# Reshaping a nanobody against a Streptococcus iniae BRCT protein

The target is a BRCT domain-containing protein from Streptococcus iniae, and the sequence used here may be just one domain of it.

Target sequence: MDFQGKVVAITGSLKPFERNDAIDFIQKKGAIYQNYVSSQTDVLIIGHKQLSLFEADYFSKKYEKAKMLQSSGQKITFINEEDFFNFIQGSL

The binder is a nanobody (VHH) of 120 residues, numbered sequentially rather than by an antibody scheme.

Starting sequence: QVQLQESGGGLVQAGGSLRLSCAASGSTSRFPLMGWYRQAPGKQRELVAHSAVDDIIRYADSVKGRFTISRDNAKNTVYLQMNSLKPEDTAVYYCNAYSVSGSGRALEYWGQGTQVTVSS

Predicted complex (target, then binder):
């Protein structure tokens, strides 16, 4: 995975990494972080789902928007939690 | 089987310094996240510091400016330099680390802890 110049959003939890740890990591790899999905989004990182009502709604909104944009022709790469953790470990 | 072994604890007077070490053994796993937690009697375990990949470091507010975390990835070892120690730093200090399995799952490890006692 190459984050250089990519606009990246994150949804869900990436514990044990704190959200800011993950943001710092991808920014050191040249990413532009946004806390929302937009017409500029290139990558959505999908952490594990949490079942609280508030968190489930937030997760669903980002994911659904990214799916909608992708089906409309926007090139969005979806990265699941497992692939992201493997990428972090491989960067060592 | 990964094992974490802490060392460097002990008794020290207020204002003194200690250096904790934690070495991971029994595996050649890489550890994208290593850190230190502490637990004082009657309190919950709290984060002191952690070191993630690419020198991403976090400290608890109570130790900023006094404690420094560092790591040696070649030895799978994390260090905590504790300066200007206060009696409120008295606790058992636990090493914590995470590795990533082949399937991409985070695997959690804890050491047995090392006692740090700061006398006035």

The site on the target includes loop residues Lys15 to Glu18, a helical stretch from Asn20 to Lys29, and a second helical stretch from Glu81 to Ser91, followed by Leu92. Its nonpolar side chains include Pro16, Phe17, Phe25, Phe85 and Ile88, and its charged ones include Asp21, Asp24, Lys28 and Lys29.

Nothing here has been tested at the bench: all structures and all effects on binding come from a computer model. In each round, a script makes one change to the best design so far, called the reference.

## Round 1: V100N

Is predicted binding increased, decreased or unchanged by V100N in CDR3?

Result: Greatly decreased. The binder's Val100 rests against the target's Phe85 and Gln89, and its backbone forms a hydrogen bond with Gln89. With asparagine there, the model cannot place the binder reliably. A polar amide is probably a poor substitute for valine's methyl groups beside an aromatic ring. The starting design remains the reference.

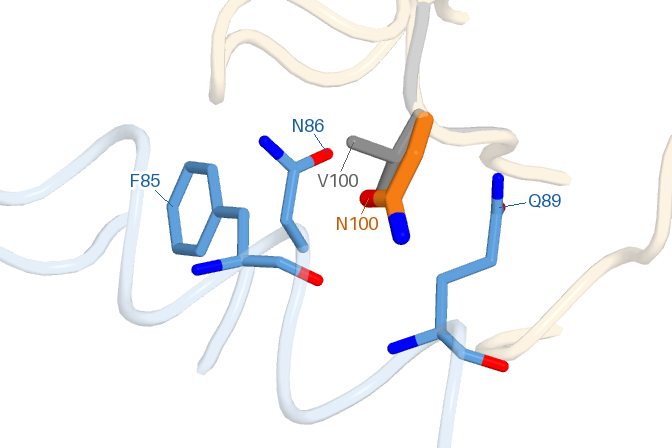
V100N, laid onto the earlier design's pose near the target's Phe85, Asn86 and Gln89, with the old side chain gray, the new one orange and target residues blue. In every panel, a dashed line is a polar contact in that particular model; only those that persist from model to model count as bonds in the text.

## Round 2: L33T

Does L33T in CDR1 undermine what the reference is predicted to do well?

Result: Yes, badly. The binder's Leu33 lies against Pro16 and Phe17 in the target's loop, whereas the threonine variant has no dependable docking position. Threonine is shorter and carries a hydroxyl, so it plausibly covers these nonpolar rings less well. Leucine stays.

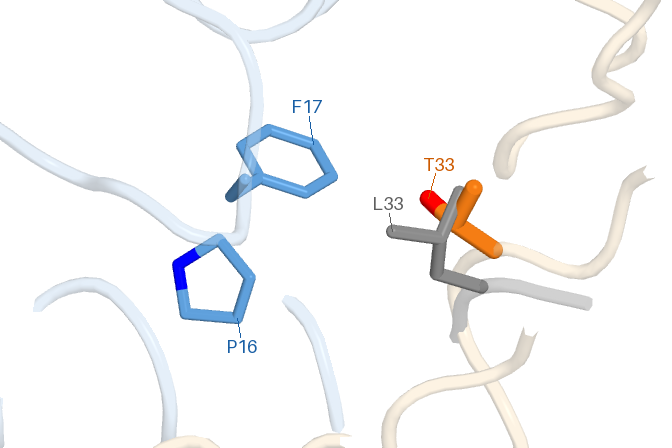
L33T beside the target's Pro16 and Phe17.

## Round 3: D54Q

How does D54Q in CDR2 alter predicted affinity?

Result: It probably raises it. The binder's Asp54 touches the target's Phe25, forms a salt bridge with Lys29 and makes a backbone hydrogen bond to Lys28. Gln54 gives up both polar links, but lies along Phe25 and Lys28 and forms a hydrogen bond with the backbone of the target's Ser91.

A longer, neutral side chain may sit more comfortably between an aromatic ring and a lysine's carbon chain, and exposed salt bridges often contribute little. D54Q joins the reference.

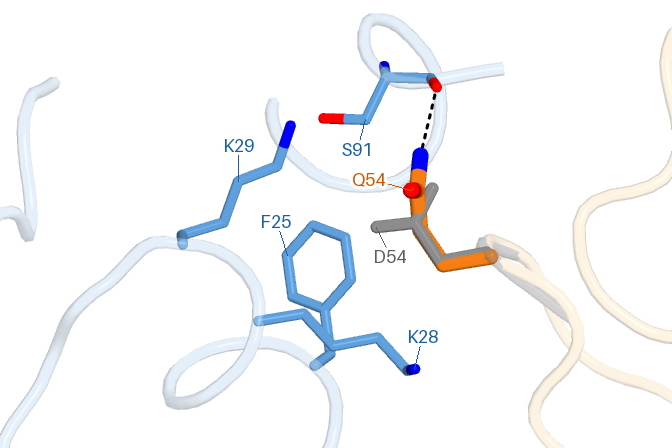
D54Q among the target's Phe25, Lys28, Lys29 and Ser91.

## Round 4: I56Y

Would I56Y in CDR2 strengthen the binder's modelled grip?

Result: No, it is predicted to weaken it sharply. The binder's Ile56 nestles against Asp21, Asp24, Phe25 and Lys28, along one face of a target helix. With tyrosine, no trustworthy arrangement of the complex emerges. A long, rigid ring may not fit where a compact branched side chain does. The change is discarded.

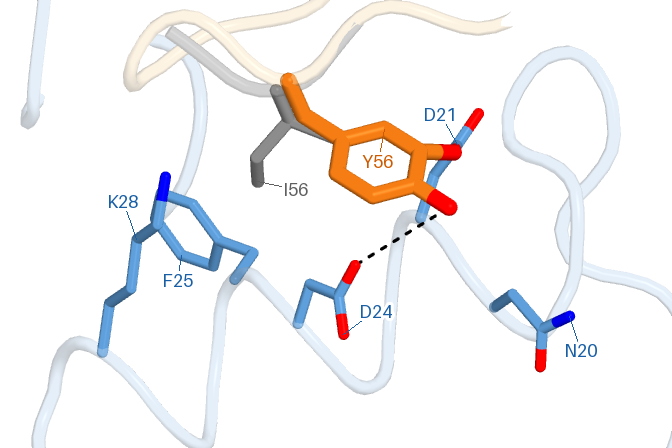
I56Y with the target's Asn20, Asp21, Asp24, Phe25 and Lys28.

## Round 5: G104L

Does G104L in CDR3 leave predicted binding higher, lower or the same?

Result: Much lower. The binder's Gly104 only grazes the target's Glu82, Phe85 and Asn86, yet leucine leaves the binder's placement uncertain. Such light contacts do not explain the loss. The loop may need a backbone shape that glycine adopts easily, or there may be no room for a side chain. Glycine is kept.

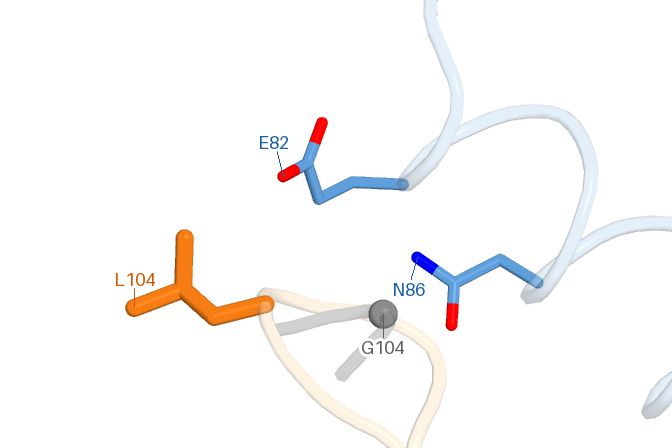
G104L, laid onto the earlier design's pose, near the target's Glu82 and Asn86.

## Round 6: P32F

Does P32F in CDR1 undercut the reference's predicted hold on the target?

Result: No, it builds on it. In the reference, the binder's Pro32 touches the target's Phe17 and Leu92. Phe32 instead meets Pro16, Phe17, Phe85 and Ile88, bridging the target's loop and its second helical stretch. The larger ring seems to fill this hydrophobic patch more fully.

Elsewhere, the binder's Ala52 takes up contact with Phe17 as Leu33 loses it. Hydrogen bonds from the binder's Gln54 and Arg58 to the backbones of the target's Ser91 and Asn20, respectively, disappear, suggesting that neither is essential. The reference now carries P32F/D54Q.

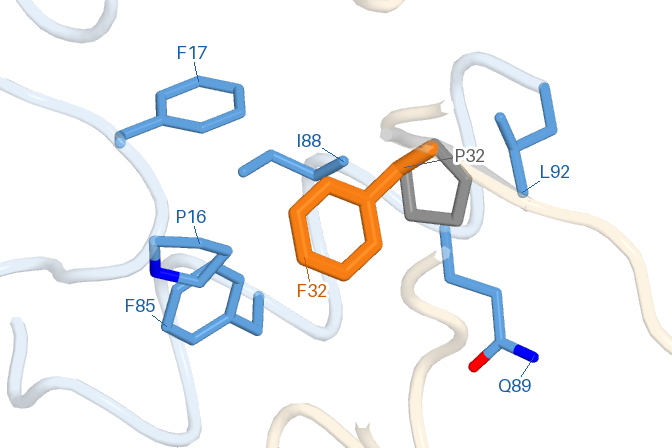
P32F among the target's Pro16, Phe17, Phe85, Ile88, Gln89 and Leu92.

## Round 7: V100N

What does V100N do to predicted affinity when made in the P32F/D54Q reference?

Result: It probably lowers it a great deal. This time the variant has a pose to inspect. Where the binder's Val100 leans on the target's Phe85 and Gln89, Asn100 forms hydrogen bonds with Asn86 and the backbone of Glu82, and bonds to Gln89 through its own backbone. The binder's Leu33 and Arg105 pick up contacts with the target's Phe17 and His48, respectively, while Gln54 leaves Phe25.

The new hydrogen bonds apparently cannot repay the lost nonpolar contact, perhaps because an amide must shed water to make them. Valine stays.

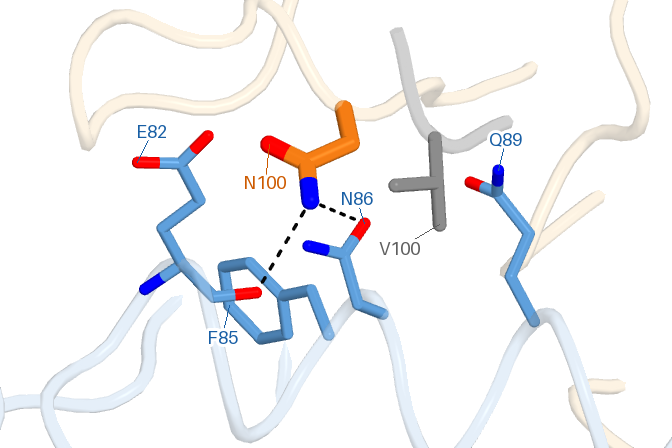
V100N with the target's Glu82, Phe85, Asn86 and Gln89.

## Round 8: S103L

Would S103L in CDR3 tighten the predicted grip?

Result: No, predicted binding stays roughly where it was. The binder's Ser103 just brushes the target's Glu82, and leucine does the same. This position seems to sit at the rim, where added hydrophobic bulk finds little to cover. The reference keeps serine.

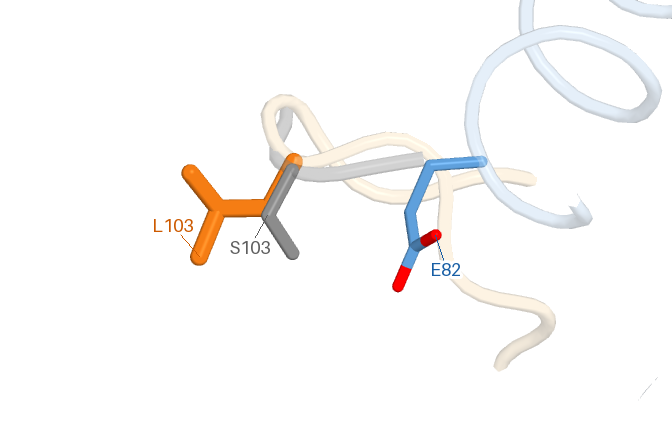
S103L near the target's Glu82.

## Round 9: R58G

Does predicted binding rise, fall or hold steady with R58G in CDR2?

Result: It falls. The binder's Arg58 forms a salt bridge with the target's Asp21, while glycine makes no lasting contact with the target. Losing a positive charge opposite an acidic patch is the likely cost, though glycine could also loosen the binder's backbone. Arginine is retained.

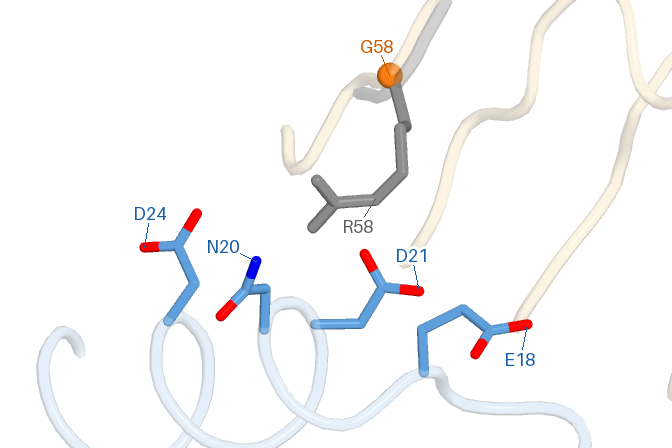
R58G with the target's Glu18, Asn20, Asp21 and Asp24.

## Round 10: F32H

Does F32H in CDR1 erode the binding predicted for the reference?

Result: Yes, severely. The binder's Phe32 sits among the target's Pro16, Phe17, Phe85 and Ile88, but with histidine the model settles on no convincing complex. Histidine's ring is smaller and contains polar nitrogens, which this oily patch probably cannot satisfy. The change is dropped.

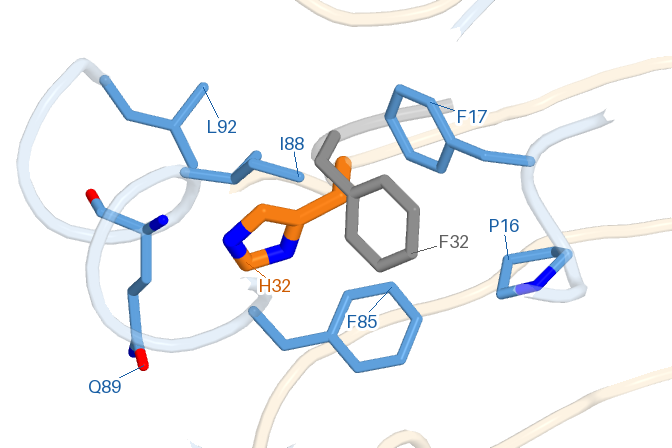
F32H among the target's Pro16, Phe17, Phe85, Ile88, Gln89 and Leu92.

## Round 11: V53W

How does computed affinity respond to V53W in CDR2?

Result: It probably drops steeply. The binder's Val53 fits against the target's Phe25, Ile88 and Leu92. Tryptophan keeps Phe25 and Leu92 but trades Ile88 for Ser91, and the neighboring binder residue, Gln54, loses touch with Phe25. The indole may be too big for valine's niche, shifting outward and disturbing the loop. Val53 remains.

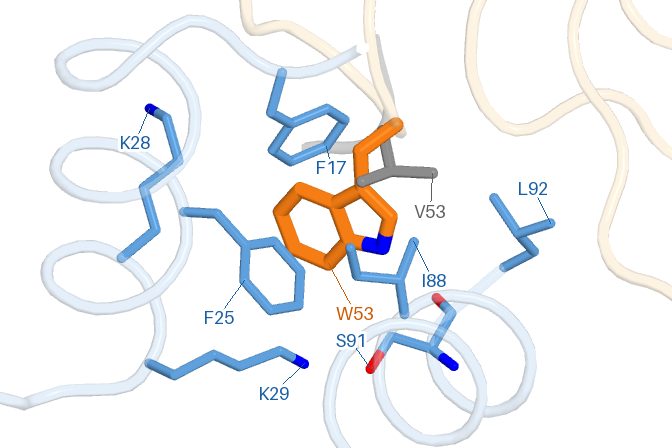
V53W with the target's Phe17, Phe25, Lys28, Lys29, Ile88, Ser91 and Leu92.

## Round 12: H50K

Would H50K in CDR2 give the binder a firmer predicted hold?

Result: Yes, it is predicted to strengthen binding. The binder's His50 forms a hydrogen bond with the target's Asp21, and Lys50 turns this into a salt bridge. Lysine is flexible and reliably charged, which likely suits the acidic partner better than a mostly neutral histidine.

Hydrogen bonds also appear from the binder's Arg30 to the backbone of Leu92, from the Gln54 backbone to Lys28, and from Arg58 to the backbone of Asn20. Part of the gain may therefore come from better seating overall. The reference becomes P32F/H50K/D54Q.

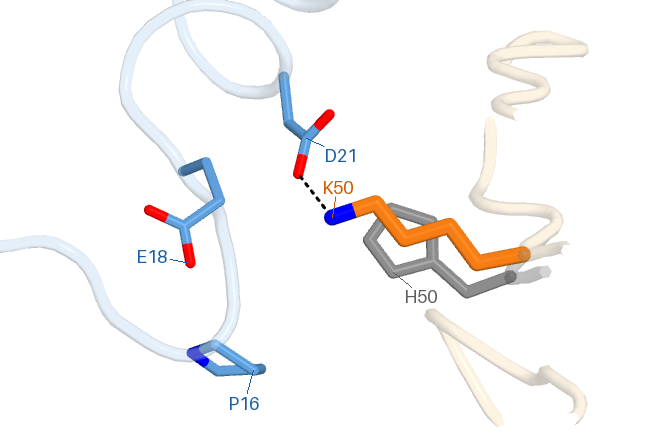
H50K beside the target's Pro16, Glu18 and Asp21.

## Round 13: F32W

Is predicted binding increased, decreased or unaffected by F32W in CDR1?

Result: Decreased, by a wide margin. Trp32 keeps phenylalanine's contacts with the target's Pro16, Phe17, Phe85 and Ile88 and adds Leu92. The binder's Val53 also gains Ile88, and Ile56 and Arg58 both press against Asp21.

However, the binder's Leu33 loses Pro16, Ala52 loses Phe17, and the Gln54 backbone loses its hydrogen bond to Lys28. The larger ring may wedge its neighbors away from the target's loop, so touching more residues need not mean fitting better. Phenylalanine stays.

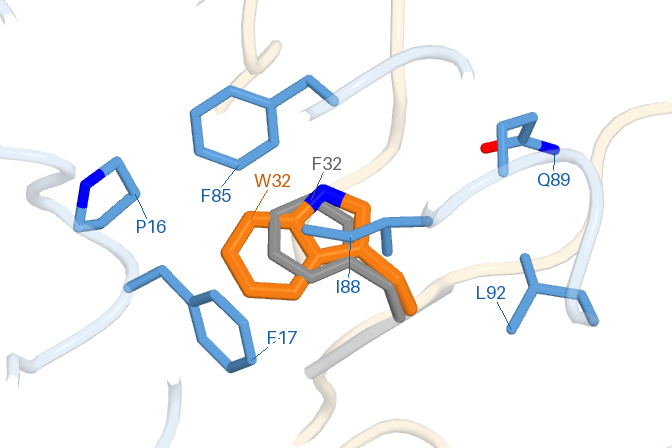
F32W among the target's Pro16, Phe17, Phe85, Ile88, Gln89 and Leu92.

## Round 14: F32L

Does F32L in CDR1 compromise the reference's modelled binding?

Result: Yes, heavily. Leu32 touches the same target residues as Phe32: Pro16, Phe17, Phe85 and Ile88. The binder's Val53 gains Ile88, and Gln54 exchanges its backbone hydrogen bond to Lys28 for a bond to the Ser91 backbone.

These contacts do not account for so large a loss. One inference, consistent with the proline, histidine and tryptophan versions, is that the patch prefers a flat, nonpolar ring of phenylalanine's size. The reference is unchanged.

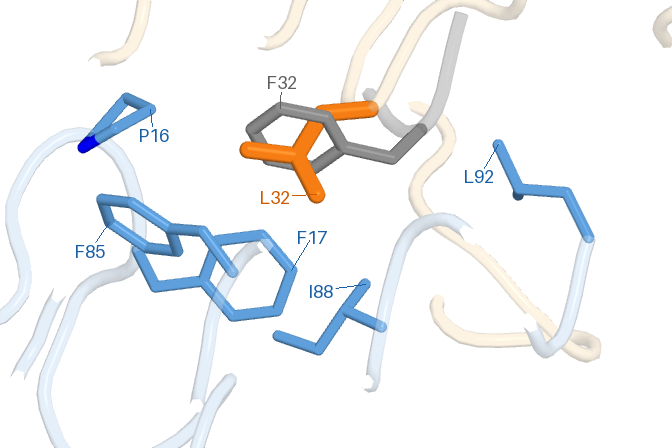
F32L among the target's Pro16, Phe17, Phe85, Ile88 and Leu92.

## Round 15: L33R

Which way does L33R in CDR1 move predicted affinity?

Result: Probably far downward. The binder's Leu33 now rests against the target's Pro16, and the arginine variant cannot be docked with any certainty. Although the target's Glu18 is nearby, a long, charged side chain seems ill suited here. Together with L33T, this points to a preference for a medium-sized nonpolar residue. Leucine is kept.

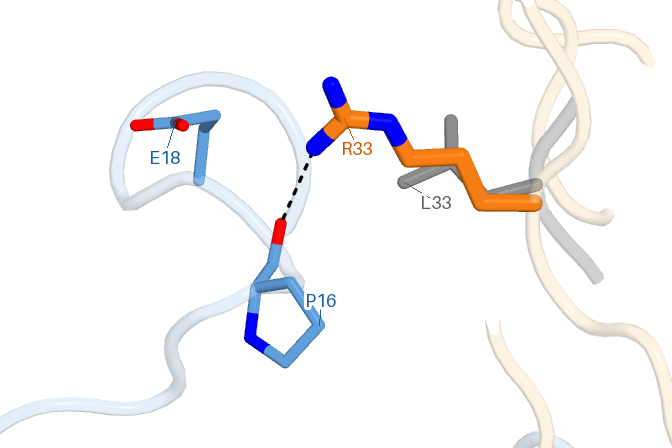
L33R near the target's Pro16 and Glu18.

## Round 16: I56H

Would I56H in CDR2 improve the predicted grip?

Result: No, it is expected to weaken it greatly. The binder's Ile56 lies against the target's Asp24, Phe25 and Lys28, while histidine leaves the binding mode unresolved. As with tyrosine, a flat ring bearing polar atoms probably matches this helix face less well than a branched hydrocarbon. Isoleucine stays.

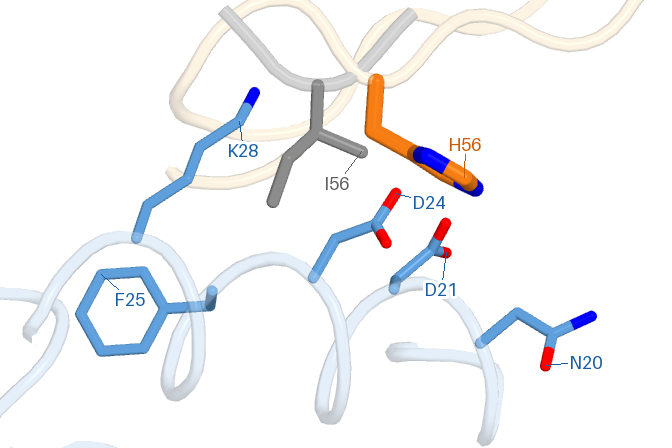
I56H with the target's Asn20, Asp21, Asp24, Phe25 and Lys28.

## The resulting design: P32F/H50K/D54Q

The best design overall is the reference from round 12. It is predicted to bind far better than the starting nanobody, and its interface is modelled with confidence.

Final sequence: QVQLQESGGGLVQAGGSLRLSCAASGSTSRFFLMGWYRQAPGKQRELVAKSAVQDIIRYADSVKGRFTISRDNAKNTVYLQMNSLKPEDTAVYYCNAYSVSGSGRALEYWGQGTQVTVSS

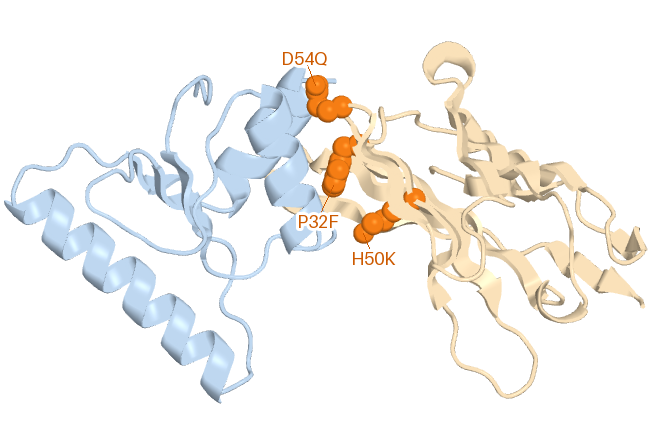
The whole final complex, with the target pale blue, the binder pale orange and the side chains changed by P32F/H50K/D54Q as orange spheres.

## What does this target want from a binder?

The predictions favor a closely fitted hydrophobic center. Binder position 32 does best with phenylalanine against the target's Pro16, Phe17, Phe85 and Ile88. Around it, the model prefers aliphatic side chains to the replacements tried: Leu33 against Pro16, Val53 against Phe25 and Leu92, Ile56 along the helix bearing Phe25, and Val100 against Phe85 and Gln89. The binder's Arg30, Ala52, Tyr98 and Ala106 also make contact, but none is varied.

On the acidic side, the predictions favor positive charge, with the binder's Lys50 paired to the target's Asp21 and Arg58 to Asp21 and Asp24. At binder position 54, neutral glutamine beside Phe25, Lys28 and Lys29 is preferred over aspartate, even at the cost of a salt bridge.

The computed outcomes argue against polar replacements at binder positions 32, 33, 56 and 100, tryptophan at 32 or 53, leucine at 32 or 104, and removing the side chain at 58. Position 103 accepts leucine with no predicted gain. Across the site, shape and chemical fit appear to matter more than added bulk or extra hydrogen bonds.